# Nanobody variants against a Pseudomonadota virulence factor domain-containing protein

Target, the virulence factor domain-containing protein (possibly one domain of it): MAALTIVSWRGIPAQVIVKQGRKSAKVLLSPRFQHAIDRAAMRAGKGGSEAYMADWQRGAPRECGDDLQAEAEAEAARIEARFDDEALKRLVRQKGLACPA

Starting nanobody, numbered sequentially along the chain: QWQLVESGGGLVQAGGSLRLSCTASGFTLRNYAVGWYRQTAGNEREWVALIGIAGSTGYADSVKGRFTISRDNAKNTVYLQMNSLKPEDTAVYYCTALIIDDDGNILLYWGQGTPVTVSS

Computed backbone of the complex, before any changes:
């Protein structure tokens, strides 16, 4: 059984990784996610600071099917659909925090 | 083997300029955030500048307006242009990159450091 992990900066997803034993598949999300991460980090006032580096996260792994590439691509597509441009703008305004603390 | 190599350090008089280079081998810097840190003897490393994946830049207050970070993806290199140098800028300067490997591990790679001495 394979395991799927999403790597994010705070609440902004960046990559989907599916791993089974020594095999893996990785899908990068579209450039707008990377741009959002950059902008959120700058709003947090942490350009390169400890908070920026420390806020990269591996999500909890989730079981998935054995076609590693297909699983990674399907999850990336779900993330692309869920995080439209307005959702990313909101996350940037919130400094990358999905729920303002 | 993945490496970051800094160069361009040296001895310079106050008010002078230096350009530091950080070149990656074994991986492409284009996909990663890259930062510069500096360290004096007996102290913790101090953040200096960052260039993000999409090209946004940030600077420590102590260097803002004097230092400029830039990226040349064709040369797989990040630069730190240091102008109006002060004796307080004397330190070993380190390049660092935040890497996400194929397993999703988040790793921080450091170069060997390049010493900069600013004399008064």
């Amino acid at each position: 059984m394979a395991a799927l992990t999403i790597v994010s900066w705070r609440g902004i997803p960046a990559q989907v990784i599916v791993k089974q034993g020594r095999k893996s598949a990785k899908v990068l999300l579209s450039p707008r996610f990377q741009h959002a991460i950059d902008r959120a980090a700058m709003r947090a006032g942490k350009g390169g600071s400890e908070a920026y580096m420390a806020d990269w996260q591996r999500g909890a792994p989730r079981e998935c099917g054995d076609d590693l590439q297909a699983e990674a691509e399907a999850e990336a597509a779900r993330i692309e659909a869920r995080f439209d441009d307005e959702a990313l703008k909101r996350l940037v305004r919130q400094k990358g925090l999905a729920c303002p603390a | 083997q993945w490496q970051l190599v800094e160069s361009g350090g040296g001895l310079v008089q106050a008010g002078g300029s230096l350009r530091l280079s950080c070149t990656a081998s074994g991986f492409t810097l284009r996909n990663y955030a890259v930062g510069w840190y500096r360290q004096t003897a007996g102290n913790e490393r101090e953040w200096v500048a960052l260039i993000g994946i999409a090209g946004s830049t940030g600077y420590a207050d102590s260097v803002k307006g004097r230092f400029t970070i830039s990226r040349d993806n064709a040369k797989n290199t990040v630069y730190l242009q240091m102008n109006s140098l002060k004796p307080e800028d004397t330190a070993v300067y380190y390049c660092t990159a935040l890497i996400i490997d194929d397993d999703g591990n988040i790793l921080l790679y450091w170069g060997q450091g390049t010493p900069v001495t600013v004399s008064s």

All structures and outcomes here are computed predictions of the interface and its quality, with no experiment behind them.

## 1. Asp103Leu/Gly104Thr

In the binder's CDR3, Asp103 forms a salt bridge with target Lys19, and the Gly104 backbone hydrogen-bonds to target Arg58. Replacing both is predicted to be very harmful compared with the starting design.

The model cannot place this variant reliably, so there are no new contacts to inspect. Removing a complementary charge and putting a branched residue in place of a flexible glycine could each contribute.

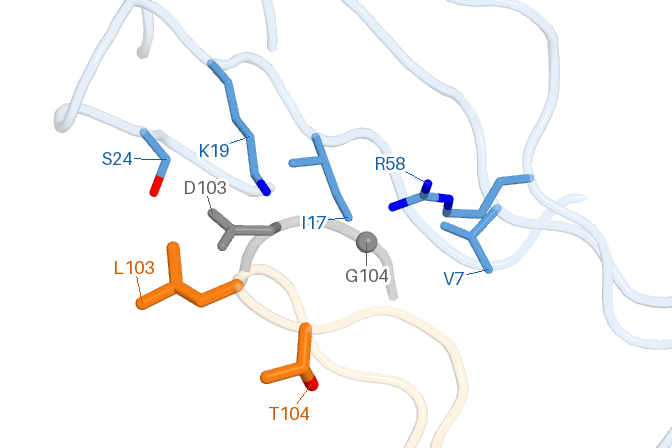
Asp103Leu/Gly104Thr, with old side chains in gray, new ones in orange and target residues, including Lys19 and Arg58, in blue. These views use one predicted model apiece and draw its polar contacts as dashes; the description keeps to bonds found in a majority of the models.

## 2. Gly104Glu/Leu108Lys

Charges replace two CDR3 residues: Gly104, which bonds to target Arg58, and Leu108, which rests on target Met53. The pair is predicted to be damaging.

Again no dependable binding pose emerges. Glutamate may restrict the loop's shape, or lysine may be a poor partner for the nonpolar methionine.

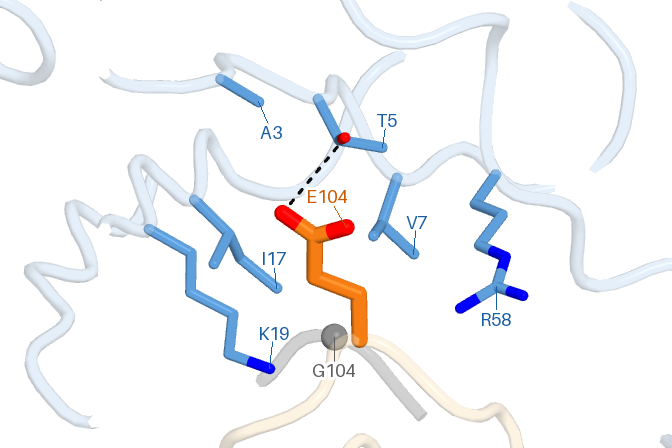
Gly104Glu with target Ile17, Lys19 and Arg58.

## 3. Gly52Met/Leu107Tyr

Gly52 in CDR2 only grazes target Asp38, while Leu107 in CDR3 makes no lasting contact. These mutations are predicted to be highly advantageous, and both carry forward in the best design so far.

Binder Met52 lies against target Asp38, Ala41, Met42, Gly47 and Tyr52, and binder Ser56 gains a backbone hydrogen bond to that aspartate. Binder Tyr107 still has no stable partner. The flexible, nonpolar methionine plausibly fills a gap between two helical stretches of the target, though an indirect contribution from the tyrosine cannot be excluded.

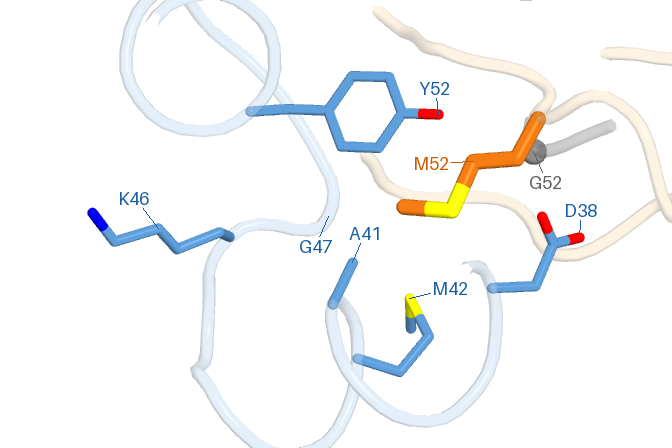
Gly52Met among target Asp38, Ala41, Met42, Gly47 and Tyr52.

## 4. Met52Asn/Leu108Met

This variant changes the binder's broadly packed Met52, along with Leu108, the partner of target Met53. Against the best design so far, it is predicted to be severely damaging.

Binder Met108 keeps the leucine's contact, but Asn52 reaches only target Asp38. Binder Gly55 and Ser56 lose their backbone bonds to that aspartate, and binder Ala33 leaves target Tyr52. Asparagine is probably too short and polar for the space methionine fills.

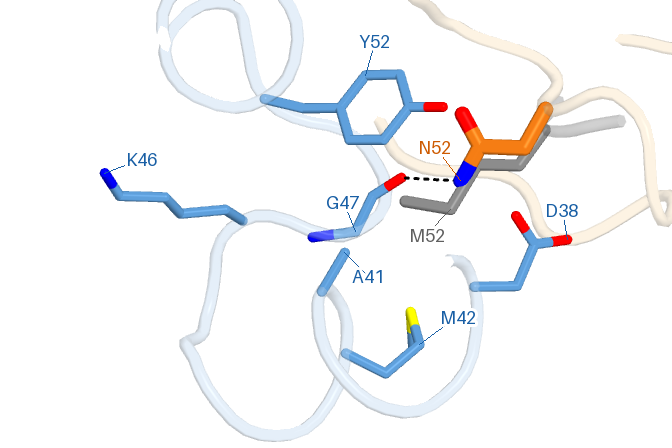
Met52Asn with target Asp38, Ala41, Met42 and Tyr52.

## 5. Asp101Ala/Ile106Leu

In CDR3, Asp101 brushes target Ile17 and Lys26, and Ile106 sits against target Trp56 and Gln57. The combination is predicted to be harmful.

The alanine stays peripheral, the leucine keeps only the tryptophan contact, and the salt bridge from binder Asp103 to target Lys19 disappears. Binder Asp101 may help position the loop despite hardly touching the target.

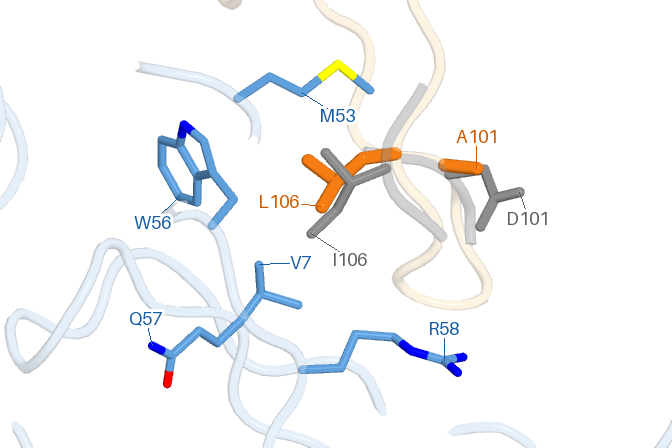
Asp101Ala/Ile106Leu with target Met53, Trp56 and Gln57.

## 6. Ala54Gln/Gly104Trp

Ala54 in CDR2 nestles against Gln34, His35 and Asp38 on a target helix, while binder Gly104 now only skims target Val7, Ile17 and Arg58. Enlarging both is predicted to be very damaging.

The glutamine adds a hydrogen bond to target His35, and the tryptophan covers a wide patch including target Ile17, Lys19 and Arg58. However, binder Gly55 and Ser56 lose their hydrogen bonds to target Asp38. The added contact apparently cannot make up for an unsettled CDR2.

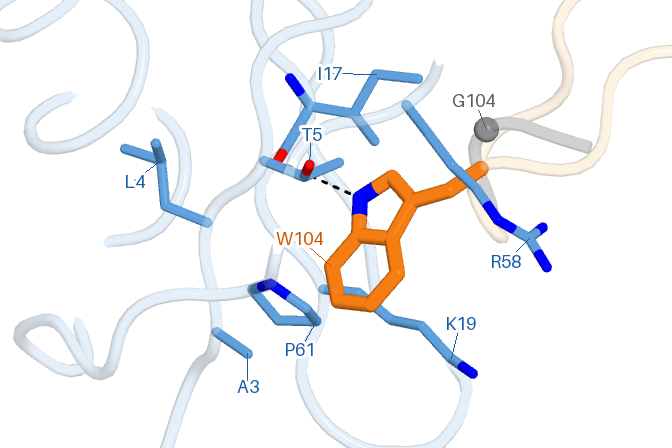
Gly104Trp with target Thr5, Ile17, Lys19, Arg58 and Pro61.

## 7. Ala54Asn/Asp102Tyr

The binder's helix-facing Ala54 changes again, this time with Asp102, which lightly touches target Ile17, Ser24 and Lys26. The result is predicted to be strongly harmful.

The tyrosine leans on target Lys26. The asparagine hydrogen-bonds to target Asp38 but gives up target Gln34 and His35, and binder Gly55 and Ser56 again lose their bonds to the aspartate. A side chain larger than alanine may shift this turn out of position.

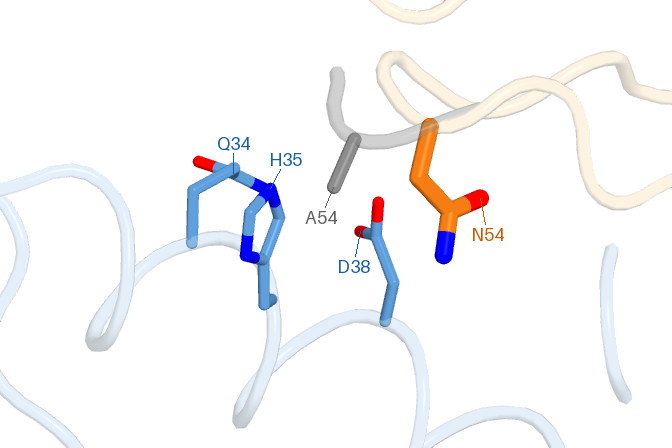
Ala54Asn beside target Gln34, His35 and Asp38.

## 8. Ile106Leu/Leu108His

Binder Ile106 contacts target Trp56 and Gln57, and binder Leu108 contacts target Met53. This pair is predicted to be tolerated, leaving the design about level, and is not carried forward.

The new leucine touches target Met53 and Trp56, while the histidine keeps the methionine contact and hydrogen-bonds to target Glu50. Framework Tyr37 gains a bond to target Ser49, but binder Leu98 leaves target Trp56. Gains and losses seem to balance. The result also casts suspicion on Asp101Ala in variant 5, which shares Ile106Leu.

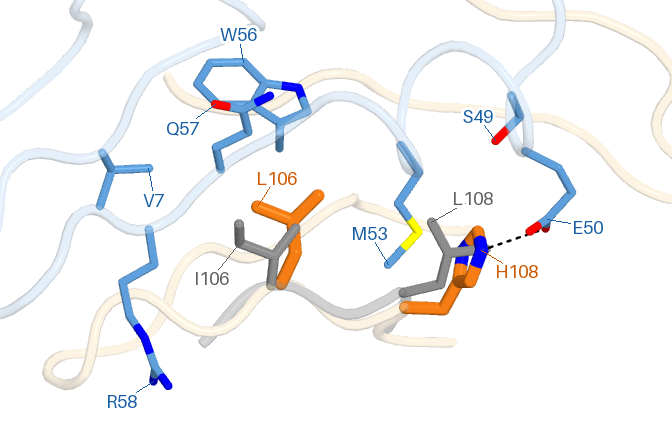
Ile106Leu/Leu108His with target Glu50, Met53, Trp56 and Gln57.

## 9. Asp101Glu/Asp102Glu

Two CDR3 aspartates, both in light contact with target Ile17 and Lys26, each grow by one carbon. The lengthening is predicted to be damaging.

Binder Glu102 hydrogen-bonds to target Ser24, while binder Glu101 remains marginal. Binder Ile100 loses its backbone bond to target Lys26, and binder Asp103 loses its salt bridge. With charge unchanged, altered loop geometry is the likely cause.

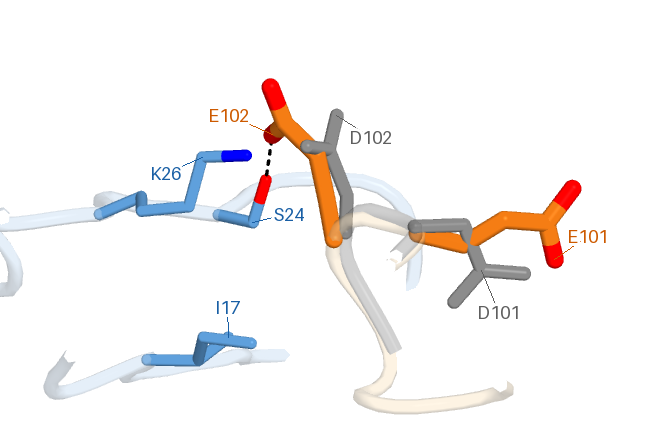
Asp101Glu/Asp102Glu near target Ile17, Ser24 and Lys26.

## 10. Met52Gly/Gly55Asn

Binder Met52, lodged between the target's helices, returns to glycine, and binder Gly55, whose backbone bonds to target Asp38, becomes asparagine. Together they are predicted to be very harmful.

The asparagine preserves that bond, but the glycine hardly reaches target Asp38 and Tyr52. Lost methionine packing would explain both this result and variant 4, although removing the turn's glycine may have its own cost.

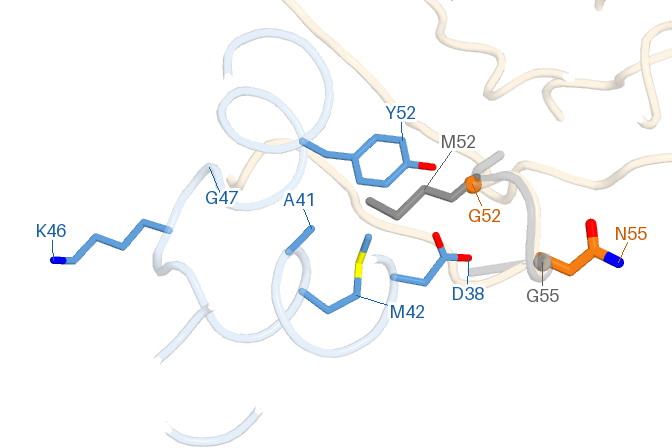
Met52Gly/Gly55Asn with target Asp38, Ala41, Met42 and Tyr52.

## 11. Leu50Ile/Leu98Lys

Leu50 in CDR2 touches target Gly48 and Tyr52, and Leu98 in CDR3 meets target Tyr52, Met53 and Trp56. Exchanging these leucines is predicted to be severely damaging.

Neither replacement reaches target Tyr52. The isoleucine shifts to target Ser49, while the lysine keeps the leucine's other partners and bonds to the backbone of target Met53. Binder Ile100 also loses its backbone bond to target Lys26. A charge in this nonpolar patch is probably costly, and isoleucine's branching may fit less well.

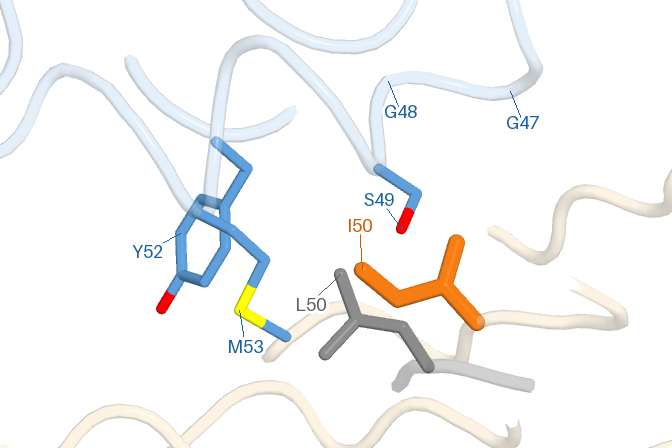
Leu50Ile beside target Gly48, Ser49 and Tyr52.

## 12. Ala54Leu/Gly104Trp

Leucine replaces binder Ala54 against target Gln34, His35 and Asp38, and tryptophan replaces the lightly engaged binder Gly104. This variant is predicted to be strongly harmful.

The leucine retains alanine's contacts and the tryptophan again packs widely, yet binder Gly55 and Ser56 let go of their hydrogen bonds to target Asp38. That loss accompanies glutamine, asparagine and leucine at binder position 54, with or without the tryptophan, which suggests a problem of size more than polarity.

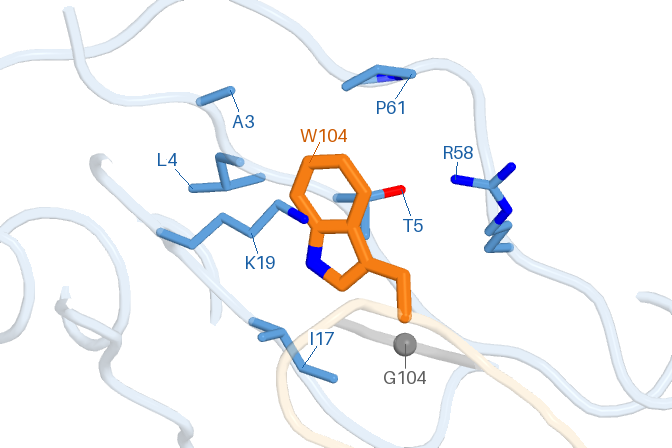
Gly104Trp with target Ala3, Thr5, Ile17, Lys19 and Arg58.

## 13. Leu50Trp/Ser56Asn

Binder Leu50 rests on target Gly48 and Tyr52. Binder Ser56 touches target Met42 and bonds to target Asp38 through both backbone and hydroxyl. Changing the two is predicted to be harmful.

The tryptophan keeps only target Gly48 and the asparagine only target Met42, while binder Ala33 parts from target Tyr52. The extra bulk may keep CDR2 from seating closely.

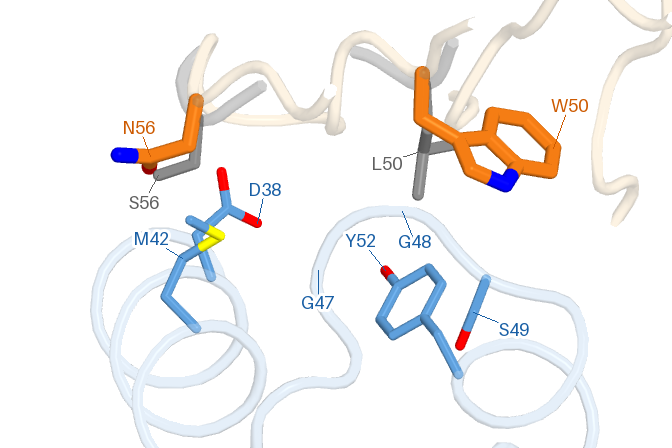
Leu50Trp/Ser56Asn with target Asp38, Met42, Gly48 and Tyr52.

## 14. Ile53Tyr/Asp102Trp

Aromatic rings replace binder Ile53, which lies on target Gln34, and binder Asp102, at the fringe of target Ser24 and Lys26. They are predicted to be damaging.

The tyrosine adds contact with target Trp56, and the tryptophan lies along target Ser24, Ala25 and Lys26. These added contacts do not explain the decline.

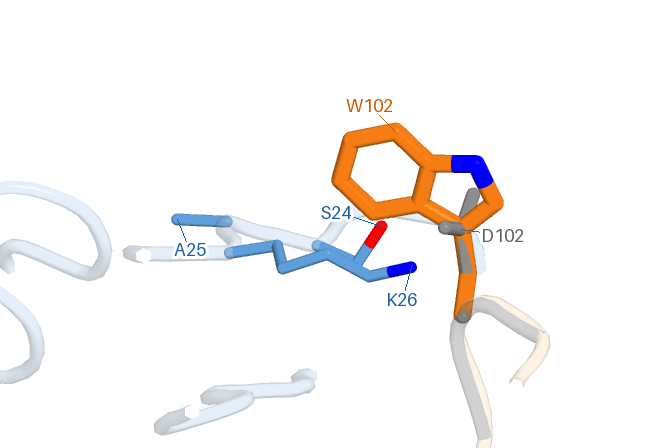
Asp102Trp alongside target Ser24, Ala25 and Lys26.

## 15. Ala33Ile/Ile53Tyr

Ala33 in CDR1 touches target Tyr52, and Ile53 in CDR2 touches target Gln34. Making both larger is predicted to be very harmful.

Both keep their partners, and binder Ile33 also reaches target Trp56. Meanwhile binder Leu98 loses that tryptophan, and binder Met52 loses target Ala41. The larger residues may crowd neighbors that already fit well.

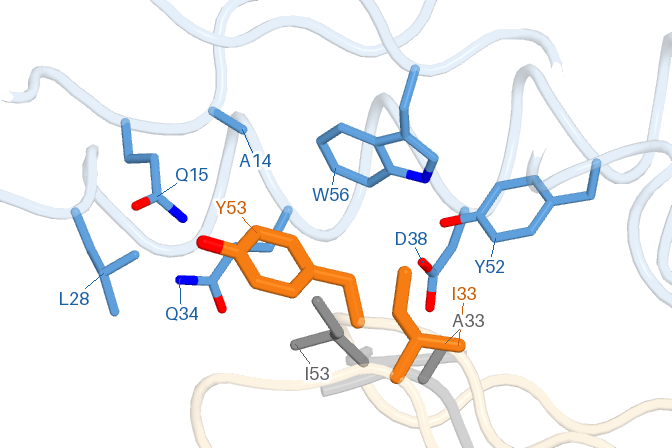
Ala33Ile/Ile53Tyr with target Gln34, Tyr52 and Trp56.

## 16. Ser56Glu/Asp101Arg

Binder Ser56, hydrogen-bonded to target Asp38, becomes acidic, while binder Asp101, just touching target Ile17 and Lys26, reverses its charge. The effect is predicted to be damaging.

The glutamate still touches target Asp38 and Met42 but loses the hydrogen bonds, and the adjacent acids probably repel. The arginine only brushes target Ile17. As with alanine and glutamate at binder position 101, the salt bridge from binder Asp103 to target Lys19 is lost.

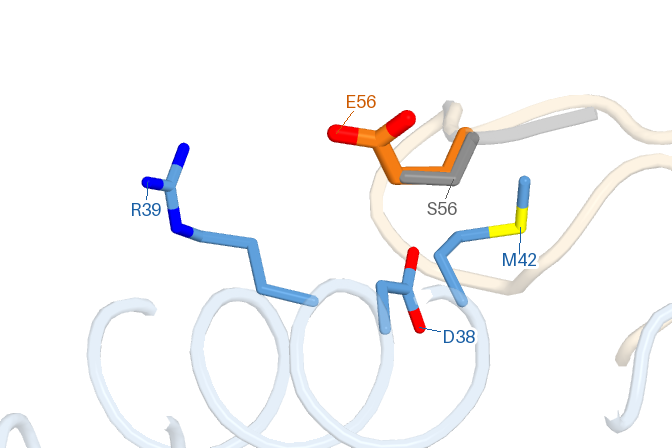
Ser56Glu near target Asp38, Arg39 and Met42.

## 17. Ser56Ala/Ile106Pro

Binder Ser56 gives up the hydroxyl that bonds to target Asp38, and proline replaces binder Ile106 against target Trp56 and Gln57. The pair is predicted to be very helpful, and both mutations join the best design so far.

The alanine keeps the backbone bond and the packing on target Asp38 and Met42, so the hydroxyl appears dispensable. The proline sits on target Met53 and Trp56, and binder Asp102 gains a hydrogen bond to target Ser24. Proline may hold CDR3 in a suitable shape, but the two mutations' contributions cannot be separated.

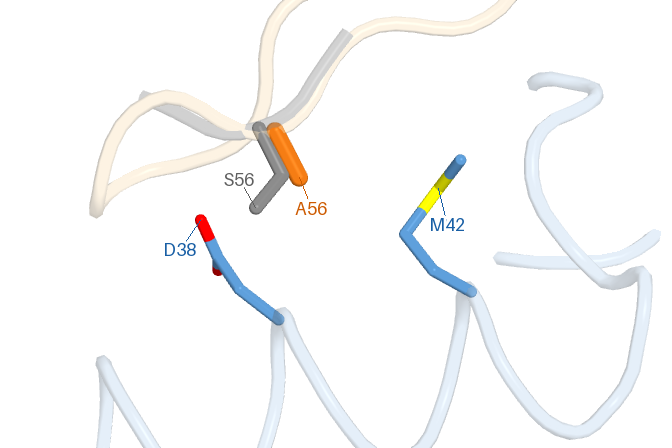
Ser56Ala beside target Asp38 and Met42.

## 18. Gly58Glu/Ile100Glu

Gly58 in CDR2 grazes target Gly47. Ile100 in CDR3 fits against target Val7, Gln15 and Trp56, with a backbone bond to target Lys26. Glutamate at both positions is predicted to be highly damaging.

Binder Glu58 gains packing on target Met42 and Gly47, but binder Glu100 has only a hydrogen bond to target Gln15. Binder Asp102 also loses its links to target Ser24 and Lys26. Swapping a hydrophobic anchor for a charge probably loosens CDR3 from the target's strands.

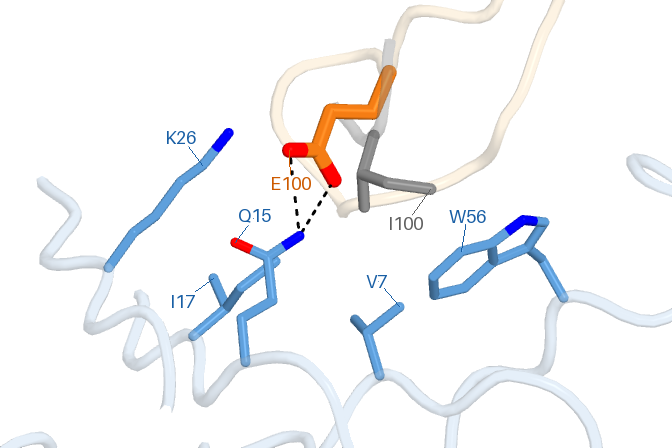
Ile100Glu among target Val7, Gln15, Lys26 and Trp56.

## What this target wants from a binder

The best design overall is variant 17, which carries Gly52Met/Ser56Ala/Ile106Pro/Leu107Tyr. Its interface is modelled with confidence and is predicted to be far better than the starting one.

Final sequence: QWQLVESGGGLVQAGGSLRLSCTASGFTLRNYAVGWYRQTAGNEREWVALIMIAGATGYADSVKGRFTISRDNAKNTVYLQMNSLKPEDTAVYYCTALIIDDDGNPYLYWGQGTPVTVSS

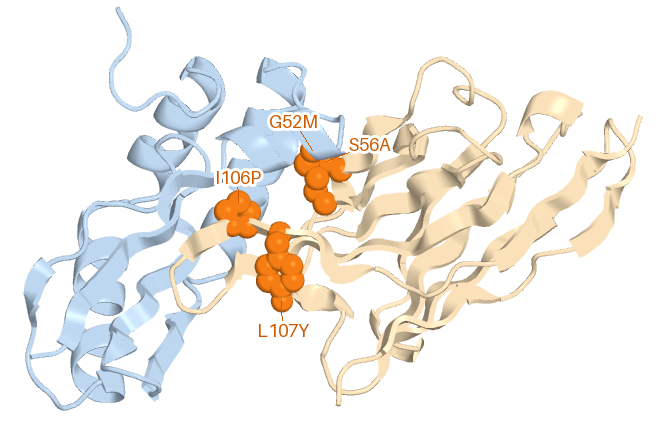
The final complex, with the target in pale blue, the binder in pale orange and the side chains that differ from the start as orange spheres.

In CDR2, the predictions favor a long, nonpolar methionine at binder position 52, reaching target Ala41 and Tyr52. Next to it they favor a turn of small residues, Ala54, Gly55 and Ala56, whose backbone hydrogen-bonds to target Asp38.

Over target Tyr52, Met53 and Trp56, they favor closely fitted nonpolar side chains: binder Ala33, Leu50, Leu98, Ile100, Pro106 and Leu108. There is some latitude at the last two positions, where leucine and histidine together are predicted to be harmless. Framework Tyr37 and Trp47 add hydrogen bonds to target Glu50 and Ser49, respectively.

At the target's strands, the predictions favor short acidic side chains. Binder Asp102 and Asp103 pair with target Lys26 and Lys19, while binder Asp101 and Gly104 may maintain the loop's shape.

They disfavor bulk in the CDR2 turn or at binder positions 33 and 104, charges at 98 and 100, a short residue at 52, and replacement of the CDR3 aspartates. Because every variant changes two residues, these preferences for single positions remain inferences. Across the series, the predictions favor filling empty space while preserving existing hydrogen bonds from the backbone, and extra contact alone is a poor guide.